# Fitting a helical minibinder to PhoU

A tyrosine sits between a hydrophobic patch and a run of acidic side chains on the helical surface of our target, the phosphate-specific transport system accessory protein PhoU from Bacillaceae.

Target sequence: MAPRHTLTAELDRLSLDVKNMGRLAYEAVEQCLKAMNHQDVALADSVIARDQDLNQNEALLDERAVNVIATQHPVATDLRKVLACIKVATDLERIGDLAVEVAKSVIQIDGQDLASEGKTLEKMGKDSLDMVVQSLQSFQALDITKALQLEKMDHQLDQQYEQTIHTLMRHSRADQATAPQLLQLAYIARSIERIGDHCTNISEQVLFAVKGERYDLNP

Starting minibinder, 89 residues: MSDFDAIERILRLFLKLSRLRRRRRRRLRRRFRRSDDFDHDDDPDDEPDDDSSDDDRSRGSDRGRDSYQDSDLFHEEFEKLMKKFKRRP

Structure prediction before any mutation:
Amino acid sequence: MAPRHTLTAELDRLSLDVKNMGRLAYEAVEQCLKAMNHQDVALADSVIARDQDLNQNEALLDERAVNVIATQHPVATDLRKVLACIKVATDLERIGDLAVEVAKSVIQIDGQDLASEGKTLEKMGKDSLDMVVQSLQSFQALDITKALQLEKMDHQLDQQYEQTIHTLMRHSRADQATAPQLLQLAYIARSIERIGDHCTNISEQVLFAVKGERYDLNP
Amino acid sequence: MSDFDAIERILRLFLKLSRLRRRRRRRLRRRFRRSDDFDHDDDPDDEPDDDSSDDDRSRGSDRGRDSYQDSDLFHEEFEKLMKKFKRRP
Repeated sequence: MAPRHTLTAELDRLSLDVKNMGRLAYEAVEQCLKAMNHQDVALADSVIARDQDLNQNEALLDERAVNVIATQHPVATDLRKVLACIKVATDLERIGDLAVEVAKSVIQIDGQDLASEGKTLEKMGKDSLDMVVQSLQSFQALDITKALQLEKMDHQLDQQYEQTIHTLMRHSRADQATAPQLLQLAYIARSIERIGDHCTNISEQVLFAVKGERYDLNP
Repeated sequence: MSDFDAIERILRLFLKLSRLRRRRRRRLRRRFRRSDDFDHDDDPDDEPDDDSSDDDRSRGSDRGRDSYQDSDLFHEEFEKLMKKFKRRP
């Protein structure tokens, strides 16, 4: 009979896998926002080219998590931790996809001036990156307080998004020649706002891992 | 329909989809947790019509999956509109 790893060691390995995926997602968001802020098409291309790393890490984490369940039979809190790692890995992969969408929009804009909208998008981007950091820190430490703060951060990002879209509507009425650029800016804003949504999903997994599904689904 | 009308229509769709996601998230939070004291406003009148009843599937399934399906449809409409503008002289 082959030797078995301890459940604690396997949970620690899954946590490290999530941390590594978190680093990759953070870097993808940081670099796509840098590409946007500097209109750097080459950097945007590199963000797109590196997206495969998150997909591969998610697949490997899923395989490891299934094996932990099958061989170690975690129960209660330990099972919730394994399931939370799987769900967080999915959200991190989606964050990477959204960073790629931003990078593709940067390429489509192709160096055209972002006008006043560039500063607004830069602020939204910075705030979404802060949400990525906060969500990852809350999950690594299973810190419910940090996780709950993400709801407020997401509300603020949602407000910035709505204001940005309203401003773009006003600009579209004033100048037809910028219409394709305005749509790309709206798409960037939406991608950033959706990054925030996935960060709140990660914070919900902190609550699930600590308080359990019974607390969240029913009483 | 003018190009301005098409642009404004899709920008309004950006807003509508965001509001729908926030409303869906509030409803889920109320079902899993006590009501947030900040959410005194009840906004039931912004629900989509029956053609958008896909919300029922999202409640029984992974939220990521339902978000993915909505994103694909929106992306297709966005790309169609962008191609239309790029092809005009």

Every structure here is a computed model, and every effect on binding is predicted from those models rather than measured. Each mutant is made from the best design so far, and all substitutions are in the binder.

## The long first helix and the third helix

What happens if we change Leu15 to Gln and Arg21 to Ser, both in the first helix? Predicted binding is far weaker. Leu15 ordinarily rests against the target's Glu162, Ile165 and His166, while Arg21 forms salt bridges with PhoU's Glu193 and Asp197. The mutant cannot be placed reliably on the target. Lost hydrophobic packing, lost charge pairing or both could be responsible.

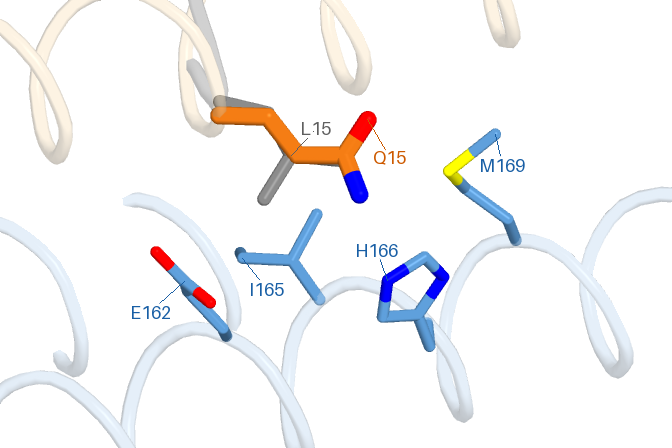
Leu15 to Gln, with the old side chain in gray, the new one in orange, and the target's Glu162, Ile165, His166 and Met169 in blue. Dashes in these pictures mark polar contacts in a single prediction; the text goes by what most predictions agree on, which may be fewer bonds.

Farther along that helix, what about Arg25 to Leu with Phe32 to Tyr? The pair is predicted to be harmless, but no improvement. Position 25 gives up a salt bridge to the target's Asp197 and a hydrogen bond to its Asn201, while Tyr32 gains a contact with PhoU's Tyr215. These may cancel, or neither may matter much.

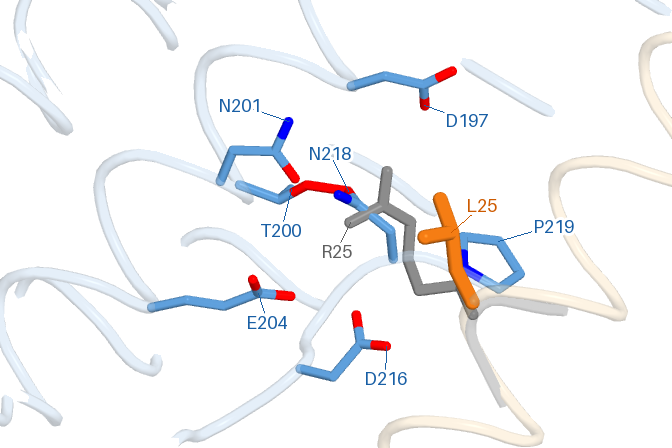
Arg25 to Leu beside the target's Asp197, Thr200, Asn201 and Glu204.

How does Glu8 to Phe fare together with Phe78 to His, in the third helix? This mutant ranks worse. Position 8 trades its salt bridge with the target's Arg173 for packing against that residue and Met169. His78 keeps the old contact with PhoU's Leu183 but loses its Tyr187. The binder also shifts, breaking the salt bridge from its Arg19 to the target's Glu162, so the cost may be spread around.

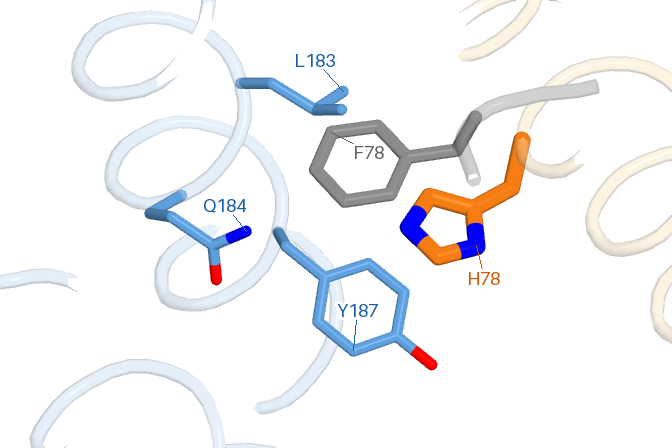
Phe78 to His near the target's Leu183, Gln184 and Tyr187.

What would you expect from Phe14 to Asp, Leu15 to Lys, Arg22 to Trp and, in a loop, Ser71 to Arg? The mutant is predicted to bind far more weakly, with no dependable placement. Phe14 normally lies among the target's Tyr161, Ile165, Ala186, Tyr187 and Arg190, with Leu15 alongside, and burying charges there is plausibly costly. However, Arg22's salt bridge to PhoU's Glu162 is also given up, and position 71 brings a positive charge near target arginines.

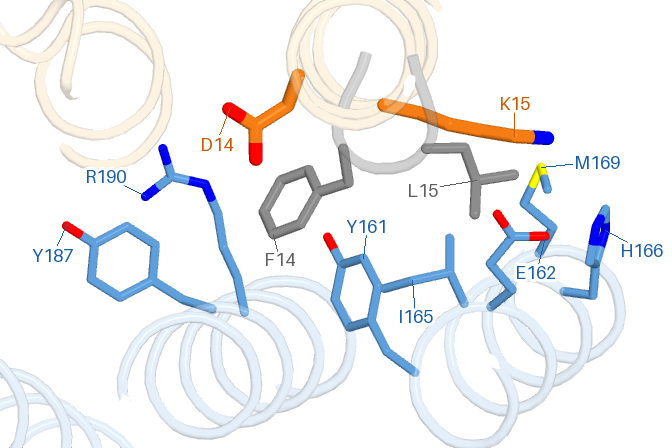
Phe14 to Asp and Leu15 to Lys, laid onto the earlier pose, with the target's Tyr161, Glu162, Ile165 and Tyr187.

And Phe14 to Met, Arg22 to Lys, Asp37 to Asn and Phe78 to Glu? Predicted binding is stronger, and this becomes the best design so far. In a shifted pose, Met14, flexible but still hydrophobic, retains contact with the target's Ala186 and Arg190. Lys22 pairs with PhoU's Asp158 and Glu193 instead of Glu162. Glu78 leaves the target's Leu183 but hydrogen bonds to its Tyr187, while the loop residue Asn37 makes no lasting contact. All four substitutions carry forward, and none can be credited alone.

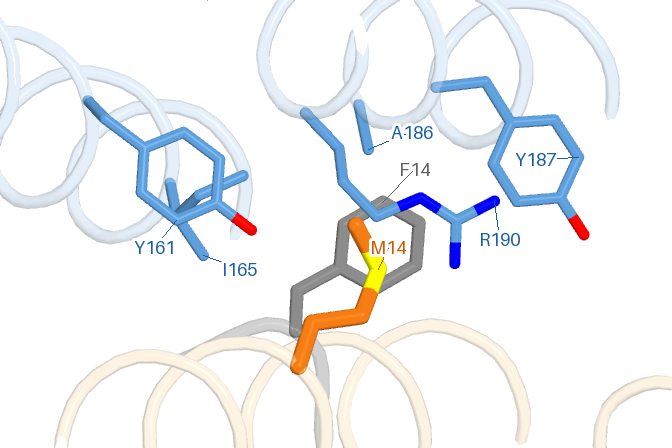
Phe14 to Met among the target's Tyr161, Ile165, Ala186, Tyr187 and Arg190.

## The acidic loop and the helices around it

What do Phe4 to Ala, early in the first helix, and Asp42 to Ala, in the loop, do? Predicted binding hardly moves. Ala4 loses most of the ring's contacts, including the target's Ala179 and Leu182, and Ala42 drops a salt bridge to PhoU's Lys87. New contacts elsewhere, such as a hydrogen bond from Ser18 to the target's Glu193, may compensate.

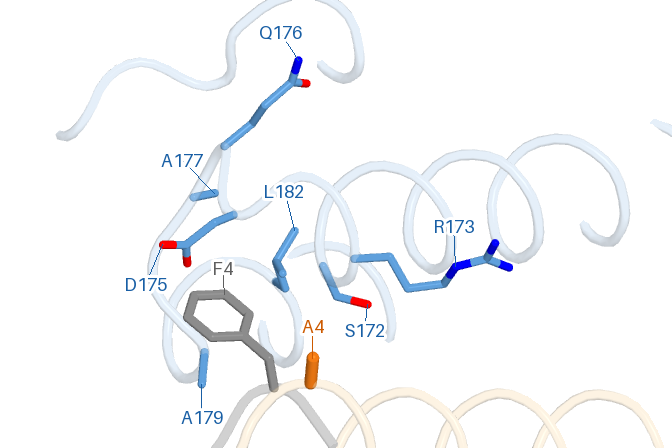
Phe4 to Ala beside the target's Ser172, Arg173, Gln176, Ala179 and Leu182.

How about Asp42 to Pro with Glu78 to Leu? The combination is predicted to be harmful. The salt bridge to the target's Lys87 goes again, and the pose shifts. Leu78 still touches PhoU's Tyr187 but cannot hydrogen bond to it. Since alanine is tolerated at 42, suspicion falls on Leu78, though proline could also strain the loop.

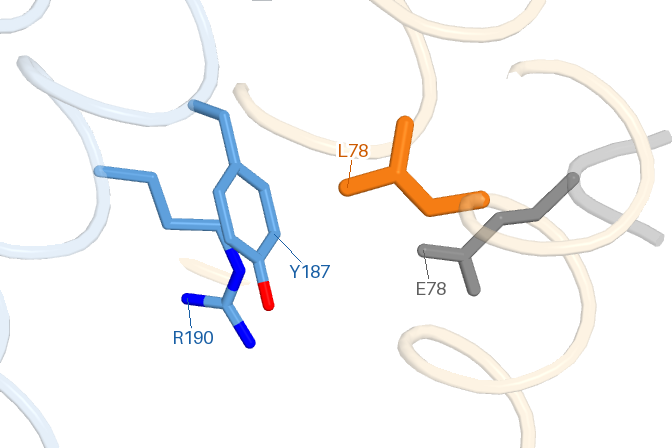
Glu78 to Leu next to the target's Tyr187 and Arg190.

Where do Arg25 to Lys and Phe38 to Leu leave us? The mutant ranks about the same. Lys25 keeps arginine's hydrogen bond to the target's Thr200 and adds bonds to its Asp197 and Asn201, while loop position 38 stays out of steady contact. Extra polar bonds may earn little here because water competes for the same partners.

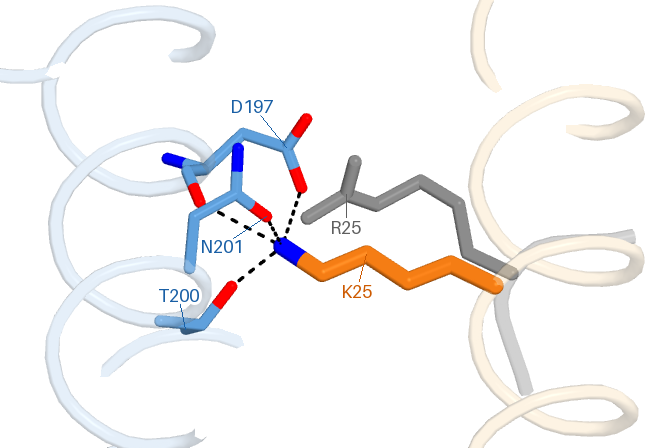
Arg25 to Lys with the target's Asp197, Thr200 and Asn201.

What if the first helix takes Leu11 to Thr, Leu15 to Phe, Arg29 to Gly and Arg33 to Gln? This mutant ranks far worse, and no trustworthy bound arrangement emerges. Leu11 normally nestles against the target's Ile165, Leu168 and Met169, and both arginines pair with its Glu204. A smaller polar residue at 11, a bulkier one at 15, lost charges and a helix-loosening glycine could each contribute.

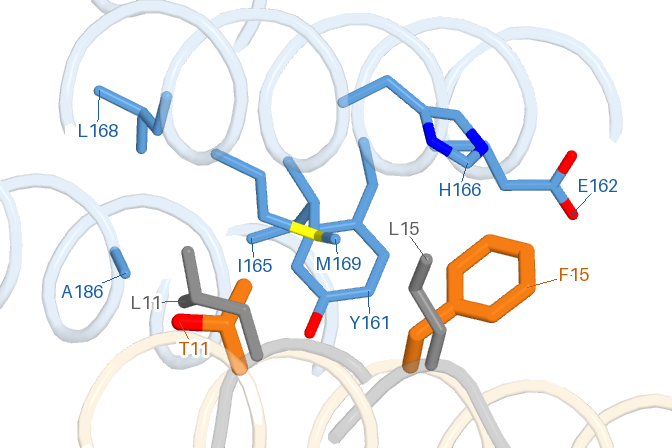
Leu15 to Phe and Leu11 to Thr near the target's Ile165, His166, Leu168 and Met169.

What follows from Asp42 to Gly with Lys84 to Met? Predicted binding is essentially unchanged. Position 84, in the third helix, holds no stable contact either way. Gly42 forfeits the salt bridge to the target's Lys87, which again appears dispensable.

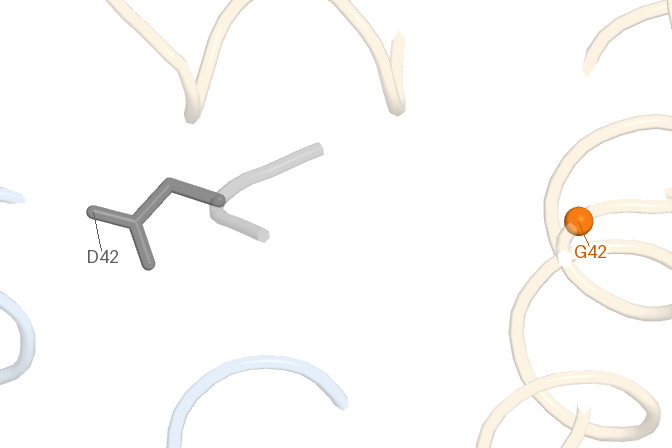
Asp42 to Gly, with the old binder laid onto the new pose and no target residue close enough to draw.

Now, what of Lys22 to Arg with Glu47 to Tyr? Together they are predicted to be neutral. Arg22 pairs with the target's Asp158 and Glu162 rather than Asp158 and Glu193, suggesting that this acidic patch accepts either positive side chain. Loop position 47 loses only a glancing contact with PhoU's Arg194.

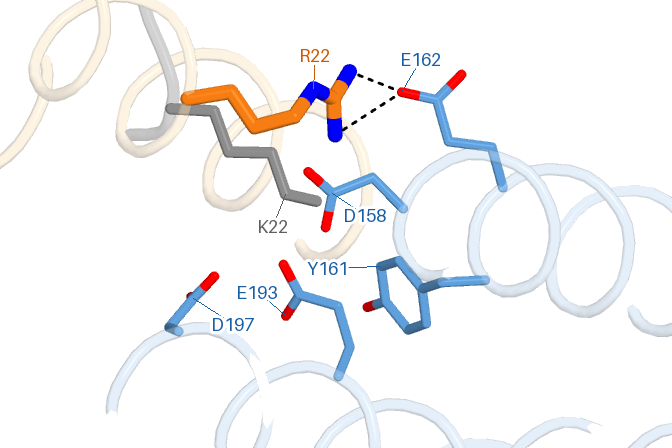
Lys22 to Arg among the target's Asp158, Tyr161, Glu162, Glu193 and Asp197.

And Glu47 to Asp with Glu78 to Leu? The mutant is predicted to bind more weakly. Asp47 is out of contact, the pose shifts, and Leu78 merely grazes the target's Leu183 and Tyr187. Both mutants carrying Leu78 lose ground, which points to the missing hydrogen bond with that tyrosine, although neither tests the substitution alone.

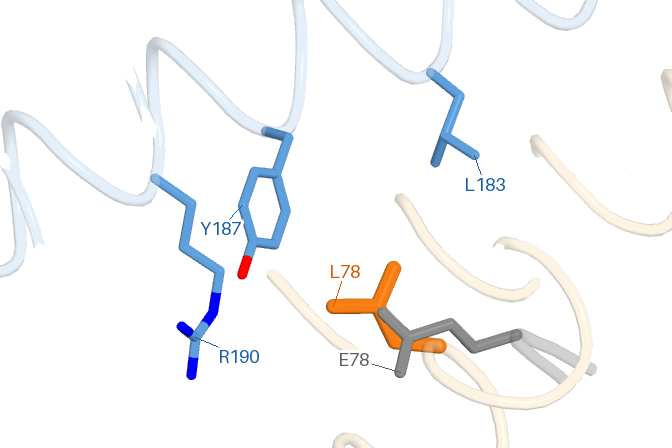
Glu78 to Leu beside the target's Leu183, Tyr187 and Arg190.

## Along the first helix to the edges of the site

What do you make of Ile7 to Leu with Ser18 to His? The pair is predicted to be helpful, and both carry forward. Where Ile7 touches only the target's Ala179, Leu7 also reaches its Leu182 and Leu183. His18 spans a gap that serine scarcely crosses, hydrogen bonding to PhoU's Asp158 and leaning on its Tyr161, Glu162 and Glu193. As the binder shifts, Lys22 adds salt bridges to the target's Asp154 and Asp197. Better filling at either position may explain the gain.

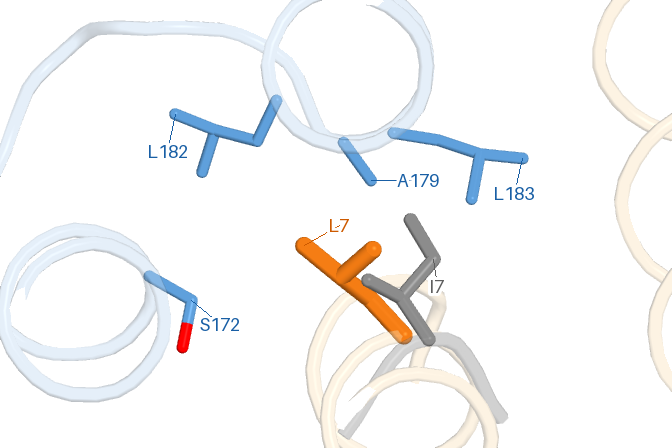
Ile7 to Leu with the target's Ser172, Ala179, Leu182 and Leu183.

How do Asp36 to Leu, at the first helix's far end, and Leu73 to Gly, in the third helix, compare? The mutant is predicted to bind more tightly and becomes the best design so far. Leu36 exchanges a salt bridge with the target's Lys211 for packing against its Leu207, Phe208 and Lys211. The pose adjusts, bringing the binder's Phe32 onto PhoU's Glu204 and Phe38 onto its Leu207. Covering this hydrophobic patch is the likely benefit, though position 73, which has no regular contact, could act indirectly.

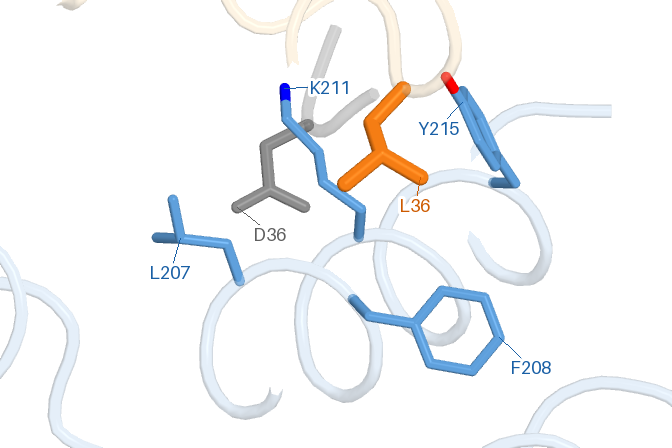
Asp36 to Leu, with the old binder laid onto the new pose, near the target's Leu207, Phe208, Lys211 and Tyr215.

Back at the start of the first helix, what about Asp3 to Leu and Arg12 to Gln? Predicted binding stays level. Leu3 settles more closely against the target's Ala179, while Gln12 loosens the contact with its Met169, perhaps an even trade.

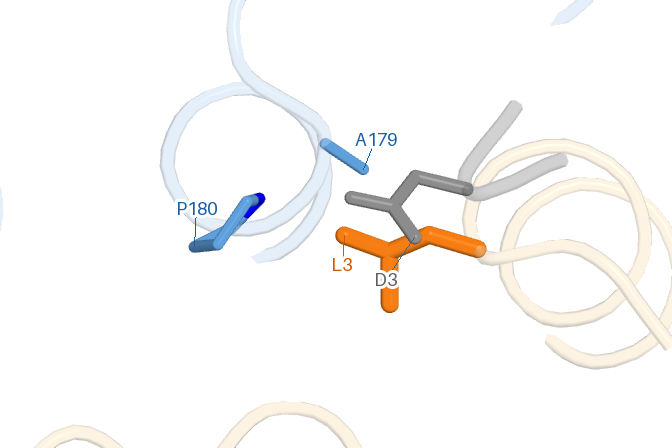
Asp3 to Leu beside the target's Ala179 and Pro180.

What comes of Ser2 to Asn with Met82 to Glu? This mutant ranks neither better nor worse. Position 2 has no persistent target contact, and Glu82, in the third helix, lies against PhoU's Tyr187 as methionine does, so that contact seems tolerant of charge.

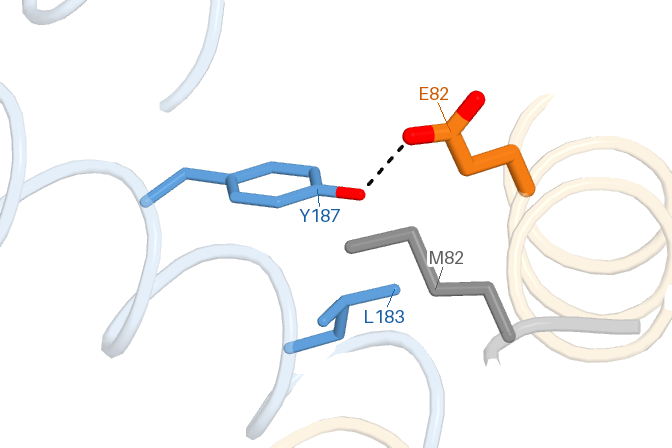
Met82 to Glu, with the old binder laid onto the new pose, near the target's Leu183 and Tyr187.

## The whole interface

The best design overall ranks far better than the start. It carries Ile7 to Leu, Phe14 to Met, Ser18 to His, Arg22 to Lys, Asp36 to Leu, Asp37 to Asn, Leu73 to Gly and Phe78 to Glu.

Final sequence: MSDFDALERILRLMLKLHRLRKRRRRRLRRRFRRSLNFDHDDDPDDEPDDDSSDDDRSRGSDRGRDSYQDSDGFHEEEEKLMKKFKRRP

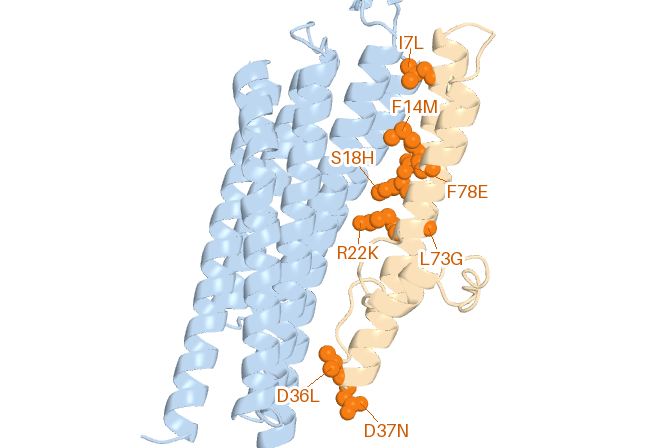
The final complex, with the target in pale blue, the binder in pale orange and the side chains that differ from the start as orange spheres.

So what does PhoU want? The predictions favor a long helix with hydrophobic contacts toward both ends. The binder's Leu7, Leu11, Met14 and Leu15 cover the surface around the target's Ile165, Met169, Leu183 and Ala186, while Leu36 meets PhoU's Leu207 and Phe208. Between them, the favored binder sets His18 against the target's Tyr161 and offers the acidic patch positive side chains: Arg21, and Lys or Arg at 22. Glu appears preferable to Leu at binder position 78, although its hydrogen bond is not among the final design's steady contacts.

Binder positions 4, 25 and 42 look more forgiving. The predictions most disfavor combinations that disturb the hydrophobic residues at 11, 14 and 15 while removing positive charges from the same helix.